The target is the ribosome assembly RNA-binding protein YhbY, from Bacillota.

Target sequence: MLNSKQRAALKSIASRMDAIFQIGKGGINENMCAAIADALEARELIKISVLDNSSEDVKEAARDMAAITDSEVVAVIGRKIILYKQAEKAENRRISLEI

Starting nanobody, numbered sequentially along the chain: EVQLVESGGGLVQPGGSLRLSCAASGRIFRFLPLAWYRQAPGKGRELVAGISSDGNTIYADSVKGRFTISRDNAKNTLYLQMNSLRPEDTAVYYCAALPARGWDRIGRVPEGRGYWGQGTLVTVSS

Predicted structure:
């Protein structure tokens, strides 16, 4: 889906972003999945932090969350996961128009 | 990752019953909406029944009152109990796991990302 130029652009944008979700000791749960899916529709690009107290493998969590939300893993950087999904509603498409 | 394997299909007489099972692997199964779709020869794939991660159900009008969808998250299994079967129920039945937002569009066959089984044939004939 994303080509390498698009990935580089998204990584650059994401480098200035704060994580808006944290995966902690309890791991992935249903409310988190729904919230991340809604955030992807609203913002298209999000950063997730896998906290040190989590037993989650960061790369596995990235693949699982991308599969659950039908999104793409832009990058896994340390314990940060960057996900991208083009918004379905045209009024929410901002980042997807720039890449 | 989710892998899905259907079972329980077969040949049955009109008015008979079958119970389909869909065994899933992977730890994300319980977070996803699940559905049964079917495809008759020469026709498109259509929704039969769906069940959300928290247990809400939806049925195609043609099967309401005859089919019951259920899920057992502890066993990673989706079921379809089919009663009062008719010849028009003859089809390959597919188990599907949809993305989290796929519930809102479950009545349409999912494009792109979703997990599908290989299907199990149900034949209803005399």
């Amino acid at each position: 889906m994303l080509n390498s130029k698009q990935r580089a652009a998204l990584k650059s944008i994401a480098s200035r972003m704060d994580a808006i979700f944290q995966i902690g000791k309890g791991g992935i749960n249903e409310n988190m999945c729904a919230a991340i899916a809604d955030a992807l529709e609203a913002r298209e690009l999000i950063k997730i932090s896998v906290l040190d107290n989590s037993s989650e493998d960061v790369k596995e969590a990235a693949r699982d969350m991308a599969a659950i939300t039908d999104s793409e893993v832009v990058a896994v950087i340390g314990r940060k996961i960057i996900l991208y999904k083009q918004a379905e509603k045209a009024e929410n498409r901002r980042i997807s128009l720039e890449i | 990752e989710v892998q899905l394997v259907e079972s329980g299909g077969g040949l049955v007489q009109p008015g008979g019953s079958l119970r389909l099972s869909c065994a899933a692997s992977g730890r994300i199964f319980r977070f996803l909406p699940l559905a049964w779709y079917r495809q008759a020869p020469g026709k498109g794939r259509e929704l039969v029944a769906g069940i959300s991660s928290d247990g809400n159900t939806i049925y195609a009008d043609s099967v309401k009152g005859r089919f019951t969808i259920s899920r057992d998250n502890a066993k990673n299994t989706l079921y379809l109990q089919m009663n009062s079967l008719r010849p028009e129920d003859t089809a390959v039945y597919y188990c599907a796991a949809l993305p989290a937002r796929g519930w809102d569009r479950i009545g349409r066959v999912p494009e792109g990302r979703g997990y599908w089984g290989q299907g199990t044939l149900v034949t209803v004939s005399s």

Every structure here, and every verdict on whether a mutation helps, hurts or leaves binding alone, is computed rather than measured.

## L32K

L32, in the binder's CDR1 loop, rests against target I68. What does L32K do?

Prediction: It is expected to destabilize the complex, so the starting design remains the running best. The mutant has no reliable modelled pose, but a charge probably suits the nonpolar I68 poorly.

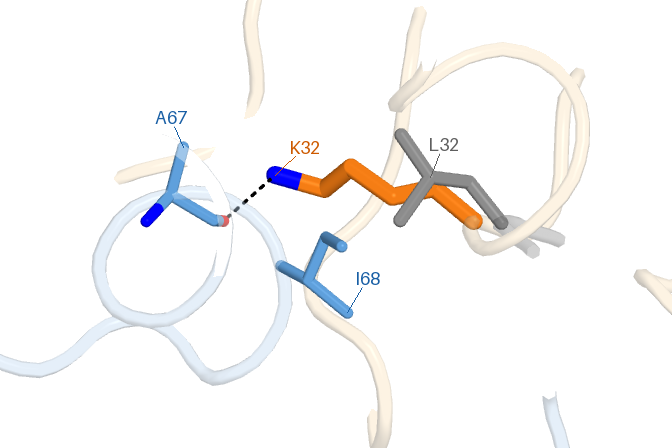
L32K beside target A67 and I68, with the old side chain gray, the new one orange and target residues blue. Dashes in these pictures mark polar contacts in a single prediction; the description keeps to bonds found in a majority of the models.

## R113S

In CDR3, binder R113 forms a salt bridge with target D70. How does R113S fare?

Prediction: Computed stability is about unchanged, and the running best stays. Serine makes no lasting target contact, suggesting that the bridge adds little, as is common for charge pairs exposed to water.

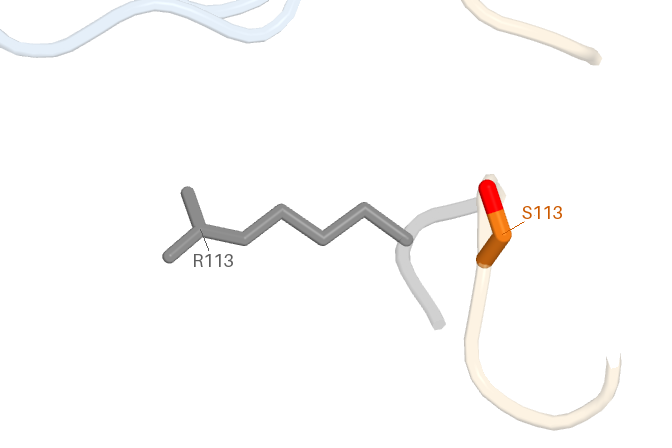
R113S, with the old binder laid onto the new pose and no target residue near enough to draw.

## F31Q/R101N

Binder F31, in CDR1, lies across target I28, N29, E30, C33 and I68. Binder R101, in CDR3, touches target A37 and E41 and forms a salt bridge with D38. What follows from F31Q/R101N?

Prediction: The pair is predicted to destabilize the complex greatly and is dropped. No dependable pose emerges. Losing the ring, the charge or both could be responsible.

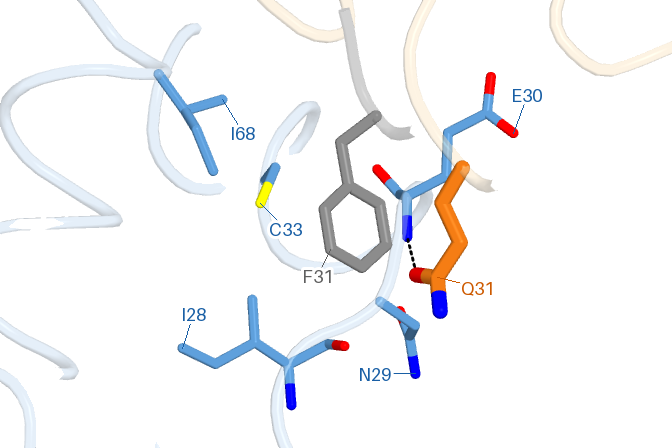
F31Q among target I28, N29, E30, C33 and I68.

## F31L

What if F31L alone replaces the ring spanning target I28, N29, E30, C33 and I68?

Prediction: The modelled complex is destabilized, so F31 stays. Leucine reaches only target N29. Being hydrophobic is apparently not enough here, and the patch seems to need the breadth of a ring.

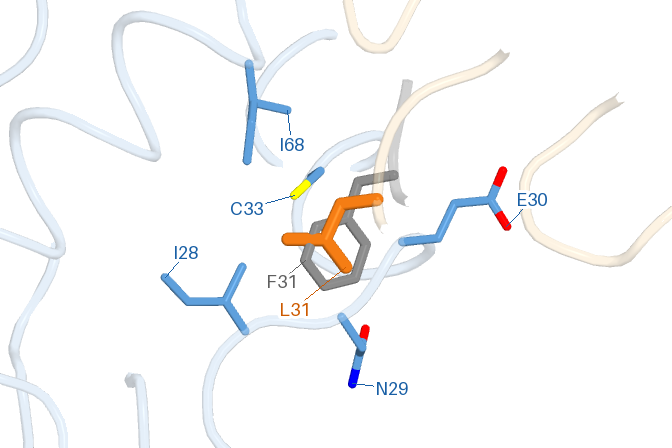
F31L with target I28, N29, E30, C33 and I68.

## R101L

Binder R101 runs along target A37 and E41 and pairs with D38. What does R101L change?

Prediction: Leucine is predicted to destabilize the complex and is not kept. It touches target A37 and K85, but the E41 contact and D38 bridge are gone. This acidic stretch of helix probably prefers a positive partner.

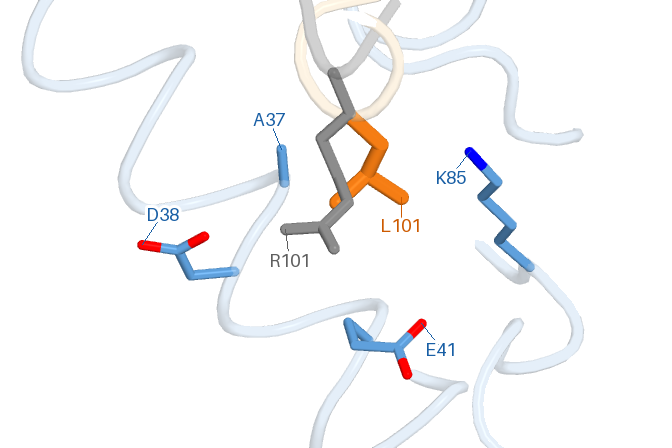
R101L near target A37, D38, E41 and K85.

## S53P/R113L

Binder S53, in CDR2, grazes target E30, while binder R113 bridges to target D70. How does S53P/R113L compare?

Prediction: This mutant is predicted to stabilize the complex and becomes the running best. P53 still only grazes target E30, and L113 just brushes target D70, so contacts do not explain the gain. Proline might stiffen CDR2, but neither mutation can be credited alone.

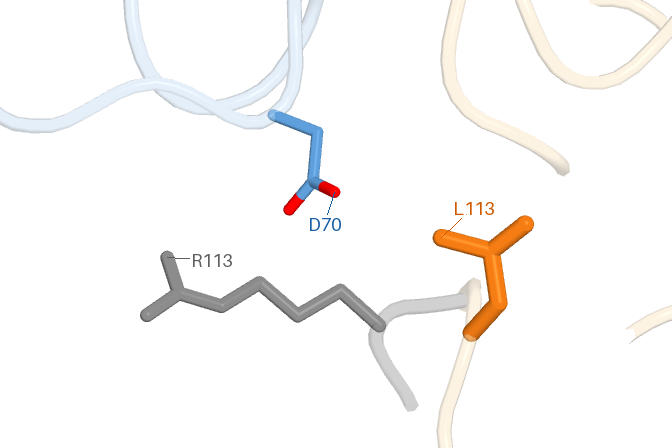
R113L beside target D70, with the old binder laid onto the new pose.

## I28L

The binder's own I28, in CDR1, nestles against target D64, A67 and I68. What comes of I28L, a swap between isomers?

Prediction: Strong destabilization is expected, and isoleucine stays. Leucine keeps target D64 and I68 but misses A67, and neighboring binder R27 loses its close packing with target D64. Isoleucine branches nearer the backbone, which may hold this loop in shape against the helix.

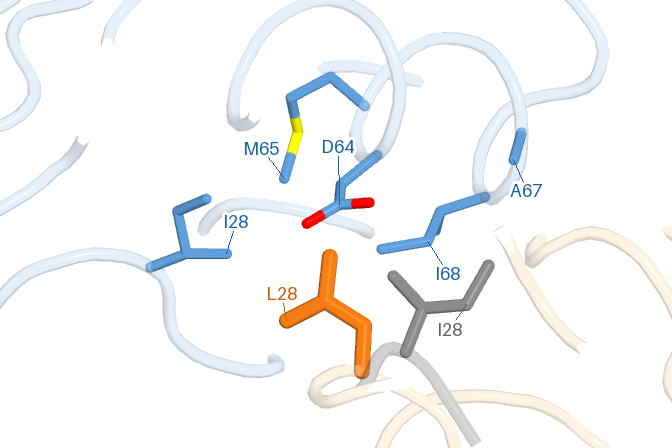
Binder I28L with target I28, D64, M65, A67 and I68.

## R101S/R105S

In the running best, binder R101 meets target A37, D38 and E41, and R105, further along CDR3, skims target E88. What happens with R101S/R105S?

Prediction: Together they destabilize the modelled complex and are set aside. S101 hydrogen-bonds to target K85, while S105 finds no steady partner. The lost D38 bridge is a plausible cause, though the two effects cannot be separated.

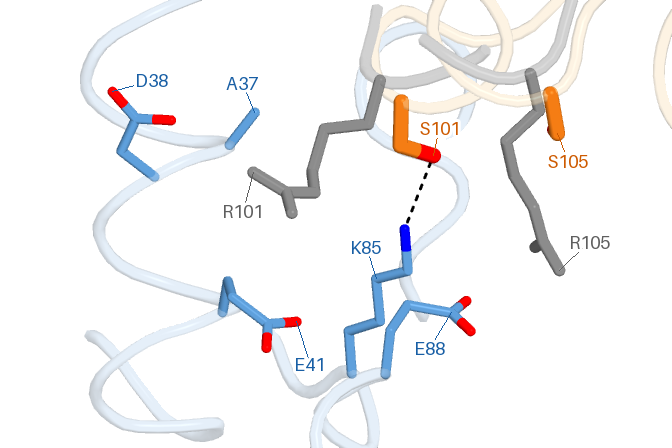
R101S/R105S with target A37, D38, E41, K85 and E88.

## A100L

Binder A100, in CDR3, makes a backbone-to-backbone hydrogen bond with target I68. What is the effect of A100L?

Prediction: Leucine is predicted to stabilize the complex and joins the running best. The hydrogen bond survives, and the longer side chain settles against target C33 and I68. Covering more nonpolar surface likely outweighs the contact that binder I28 loses with target A67.

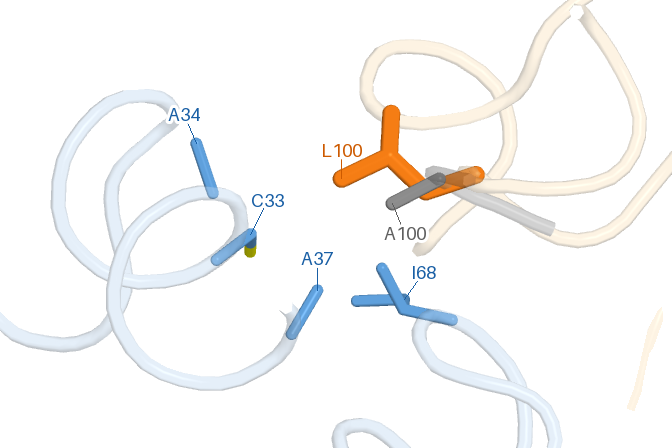
A100L with target C33, A34, A37 and I68.

## L32W/R101F

Binder L32 leans on target I68, and binder R101 now touches target A37, close to the like charge of K85. How do the aromatic rings of L32W/R101F fare?

Prediction: They are expected to destabilize the complex severely, leaving the running best as it is. The mutant cannot be placed with confidence. Tryptophan may crowd target I68, and phenylalanine removes a charge near acidic residues, so either could contribute.

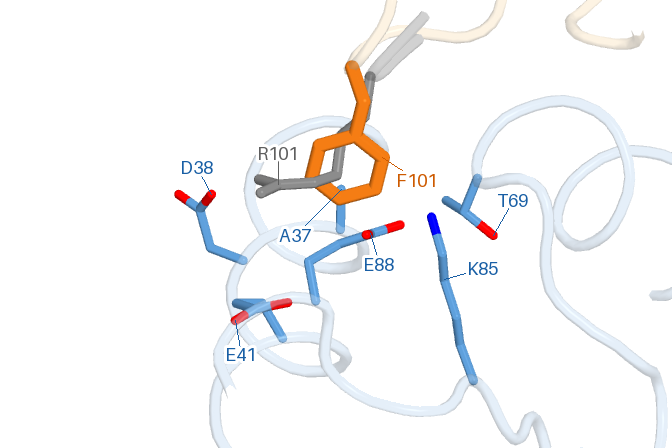
R101F with target A37, D38, E41, T69, K85 and E88.

## F31P/Y115F

Binder F31 covers the patch around target C33, and Y115, in CDR3, lightly touches target A67. What does F31P/Y115F bring?

Prediction: A large destabilization is computed, and neither mutation is kept. P31 touches only target E30, F115 presses against target A67, and the pose shifts. Binder E1 now bridges to target R63 but nears the like charge of E60, while binder R101 and R105 lose target A37 and E88, respectively. Given F31L, the missing ring is the likelier cause.

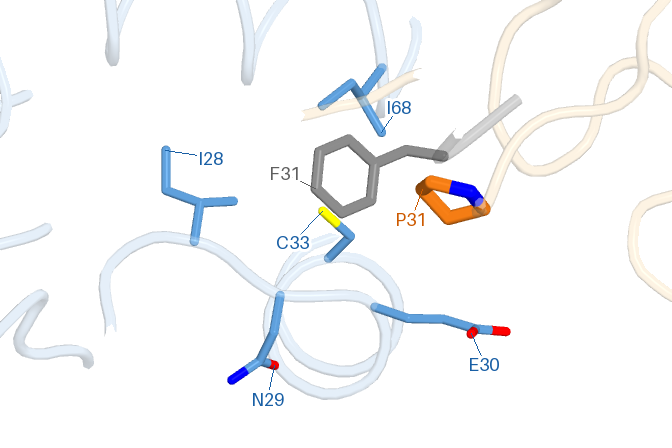
F31P with target I28, N29, E30, C33 and I68.

## L32E/L100Y

Binder L32 and L100 both touch target I68, and L100 also meets target C33. Where does L32E/L100Y lead?

Prediction: The mutant is predicted to destabilize the complex sharply and is discarded. Its pose is uncertain. A charge beside nonpolar surface, a ring too bulky for the space, or both might explain it.

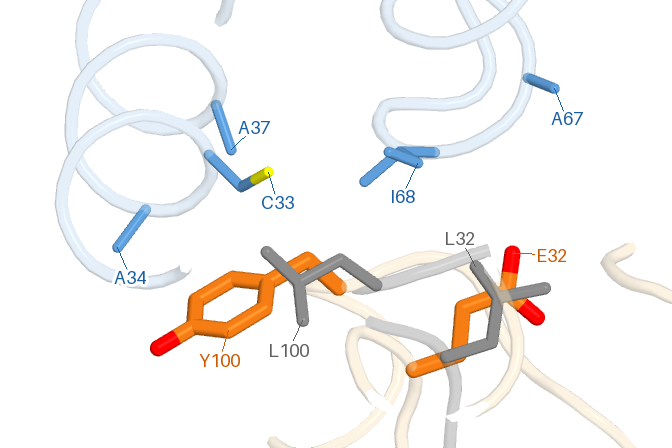
L32E/L100Y with target C33, A34, A37, A67 and I68.

## F31P/L100F

Binder F31 and L100 share target C33 and I68. What if F31P/L100F removes a ring from one position and adds one at the other?

Prediction: The computed complex is heavily destabilized, with no trustworthy pose, and the running best stands. A ring at 100 apparently cannot make up for losing the one at 31, and may itself fit badly.

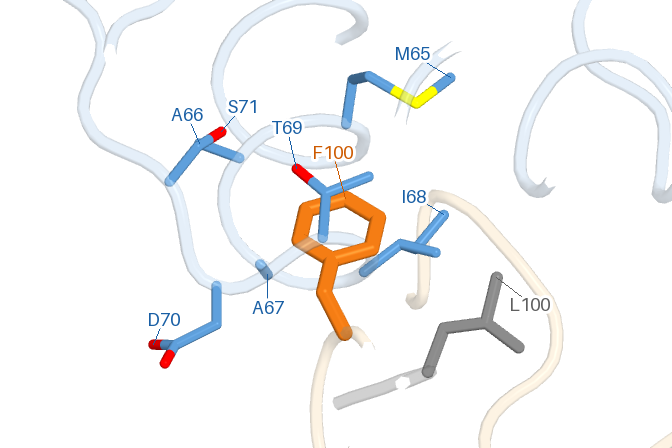
L100F, laid onto the earlier design's pose, beside target M65 through S71.

## P53F/L113G

Binder P53 and L113 make only glancing contact with target E30 and D70, respectively. What does P53F/L113G do?

Prediction: It is expected to destabilize the complex greatly and is not carried forward. F53 lies against target E30, and G113 still skims target D70. These contacts do not account for the loss, though removing proline and adding glycine could loosen both loops.

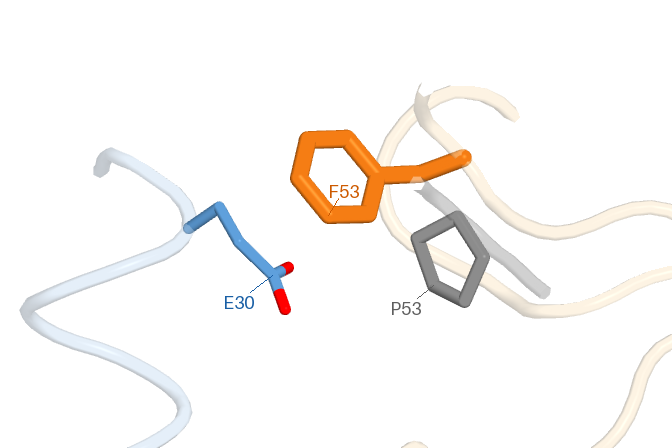
P53F beside target E30.

## R101F

Binder R101 sits against target A37, near the positive K85. How does R101F fare on its own?

Prediction: Phenylalanine is predicted to destabilize the complex, so arginine stays. The ring leaves target A37 for D70, K85 and E88. Any relief from repulsion seems outweighed by putting a nonpolar group among charges and withdrawing a positive one from an acidic region.

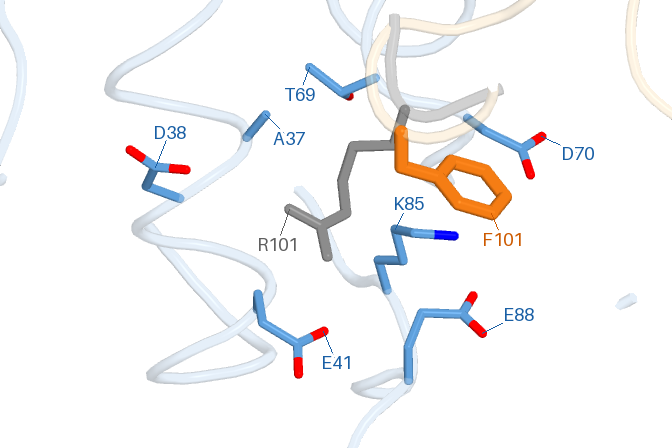
R101F with target A37, D38, E41, T69, D70, K85 and E88.

## L100A/G102A

Binder L100 fits against target C33 and I68, while G102, also in CDR3, has no lasting target contact. What results from L100A/G102A?

Prediction: The modelled complex is strongly destabilized, and the pair is dropped. A100 keeps the backbone hydrogen bond to target I68 but loses the side-chain packing, and A102 gains no steady contact. The earlier A100L result points to the lost leucine as at least part of the cause.

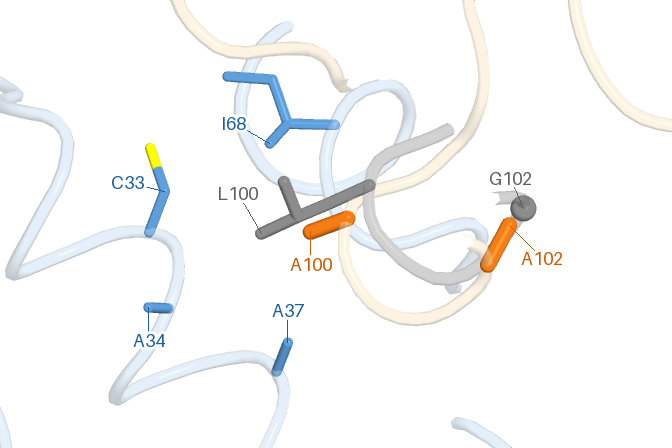
L100A/G102A with target C33, A34, A37 and I68.

## L100P/L113S

Binder L100 touches target C33 and holds I68 through both side chain and backbone, while binder L113 brushes target D70. What about L100P/L113S?

Prediction: Severe destabilization is expected, so the running best is unchanged. No reliable pose is found. Proline restricts the backbone and lacks an amide hydrogen, so it may disrupt the bond to target I68, although serine could contribute too.

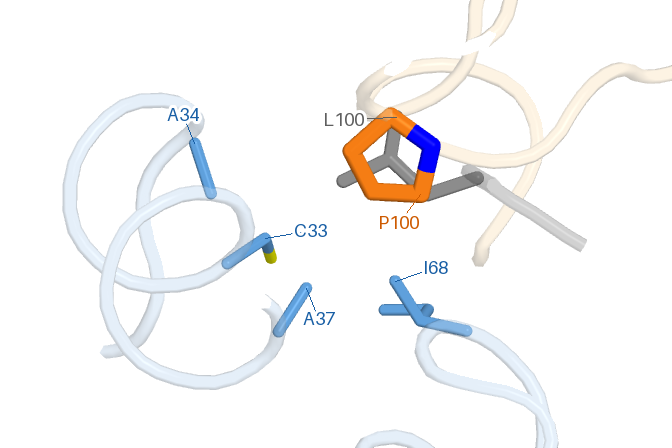
L100P with target C33, A34, A37 and I68.

## R101K/G102A

Binder R101 touches target A37 near K85, and binder G102 has no steady target partner. How does R101K/G102A compare?

Prediction: The pair is predicted to stabilize the complex and enters the running best. K101 lies along target A37 and D38 and restores the salt bridge to D38, while A102 makes no lasting contact. Lysine may place its charge better and alanine may steady the loop, but their shares are unknown.

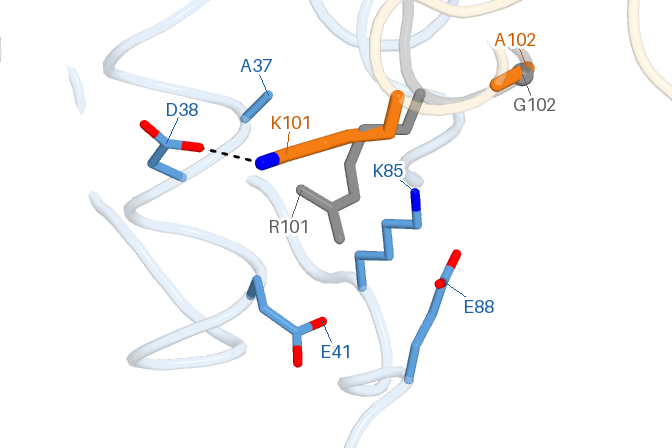
R101K/G102A with target A37, D38, E41, K85 and E88.

## What YhbY wants from a binder

The best design overall carries S53P/A100L/R101K/G102A/R113L. Its complex is predicted to be far more stable than the starting one, with moderate confidence in the modelled interface.

Final sequence: EVQLVESGGGLVQPGGSLRLSCAASGRIFRFLPLAWYRQAPGKGRELVAGISPDGNTIYADSVKGRFTISRDNAKNTLYLQMNSLRPEDTAVYYCAALPLKAWDRIGRVPEGLGYWGQGTLVTVSS

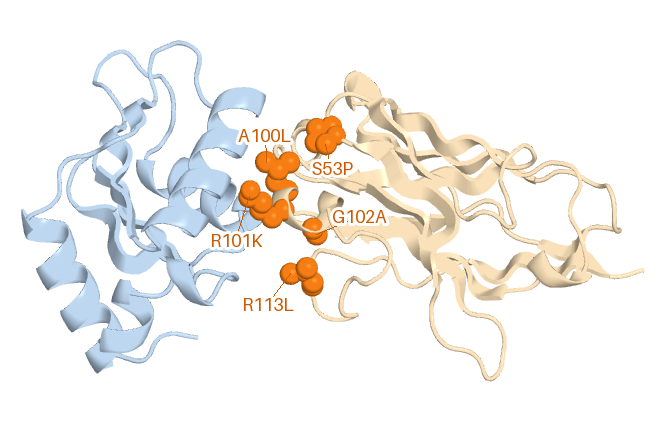
The final complex, with the target pale blue, the binder pale orange and side chains that differ from the start as orange spheres.

The predictions favor a closely fitted hydrophobic core around target I68 and C33. On the binder, that means a broad ring at 31, isoleucine rather than leucine at 28, and leucine at 32. Position 100 favors leucine too, which in the final design touches target C33 and A34 while its backbone bonds to I68.

Around this core, the models pair positive side chains with target acids. Binder position 101 favors a positive charge near target D38, best as lysine together with binder A102. Binder R27 bridges to target E56, E60 and D64, binder R105 bridges to target E88, and binder P99 rests on target D70, though none of these is tested alone. A salt bridge to D70 appears dispensable, and binder P53 and L113 are favored as a pair despite little contact.

The predictions argue against removing the ring at binder position 31 or the charge at 101. On the weaker evidence of double mutants, they also discourage a charge or tryptophan at 32, an aromatic ring or proline at 100, and phenylalanine at 53 combined with glycine at 113.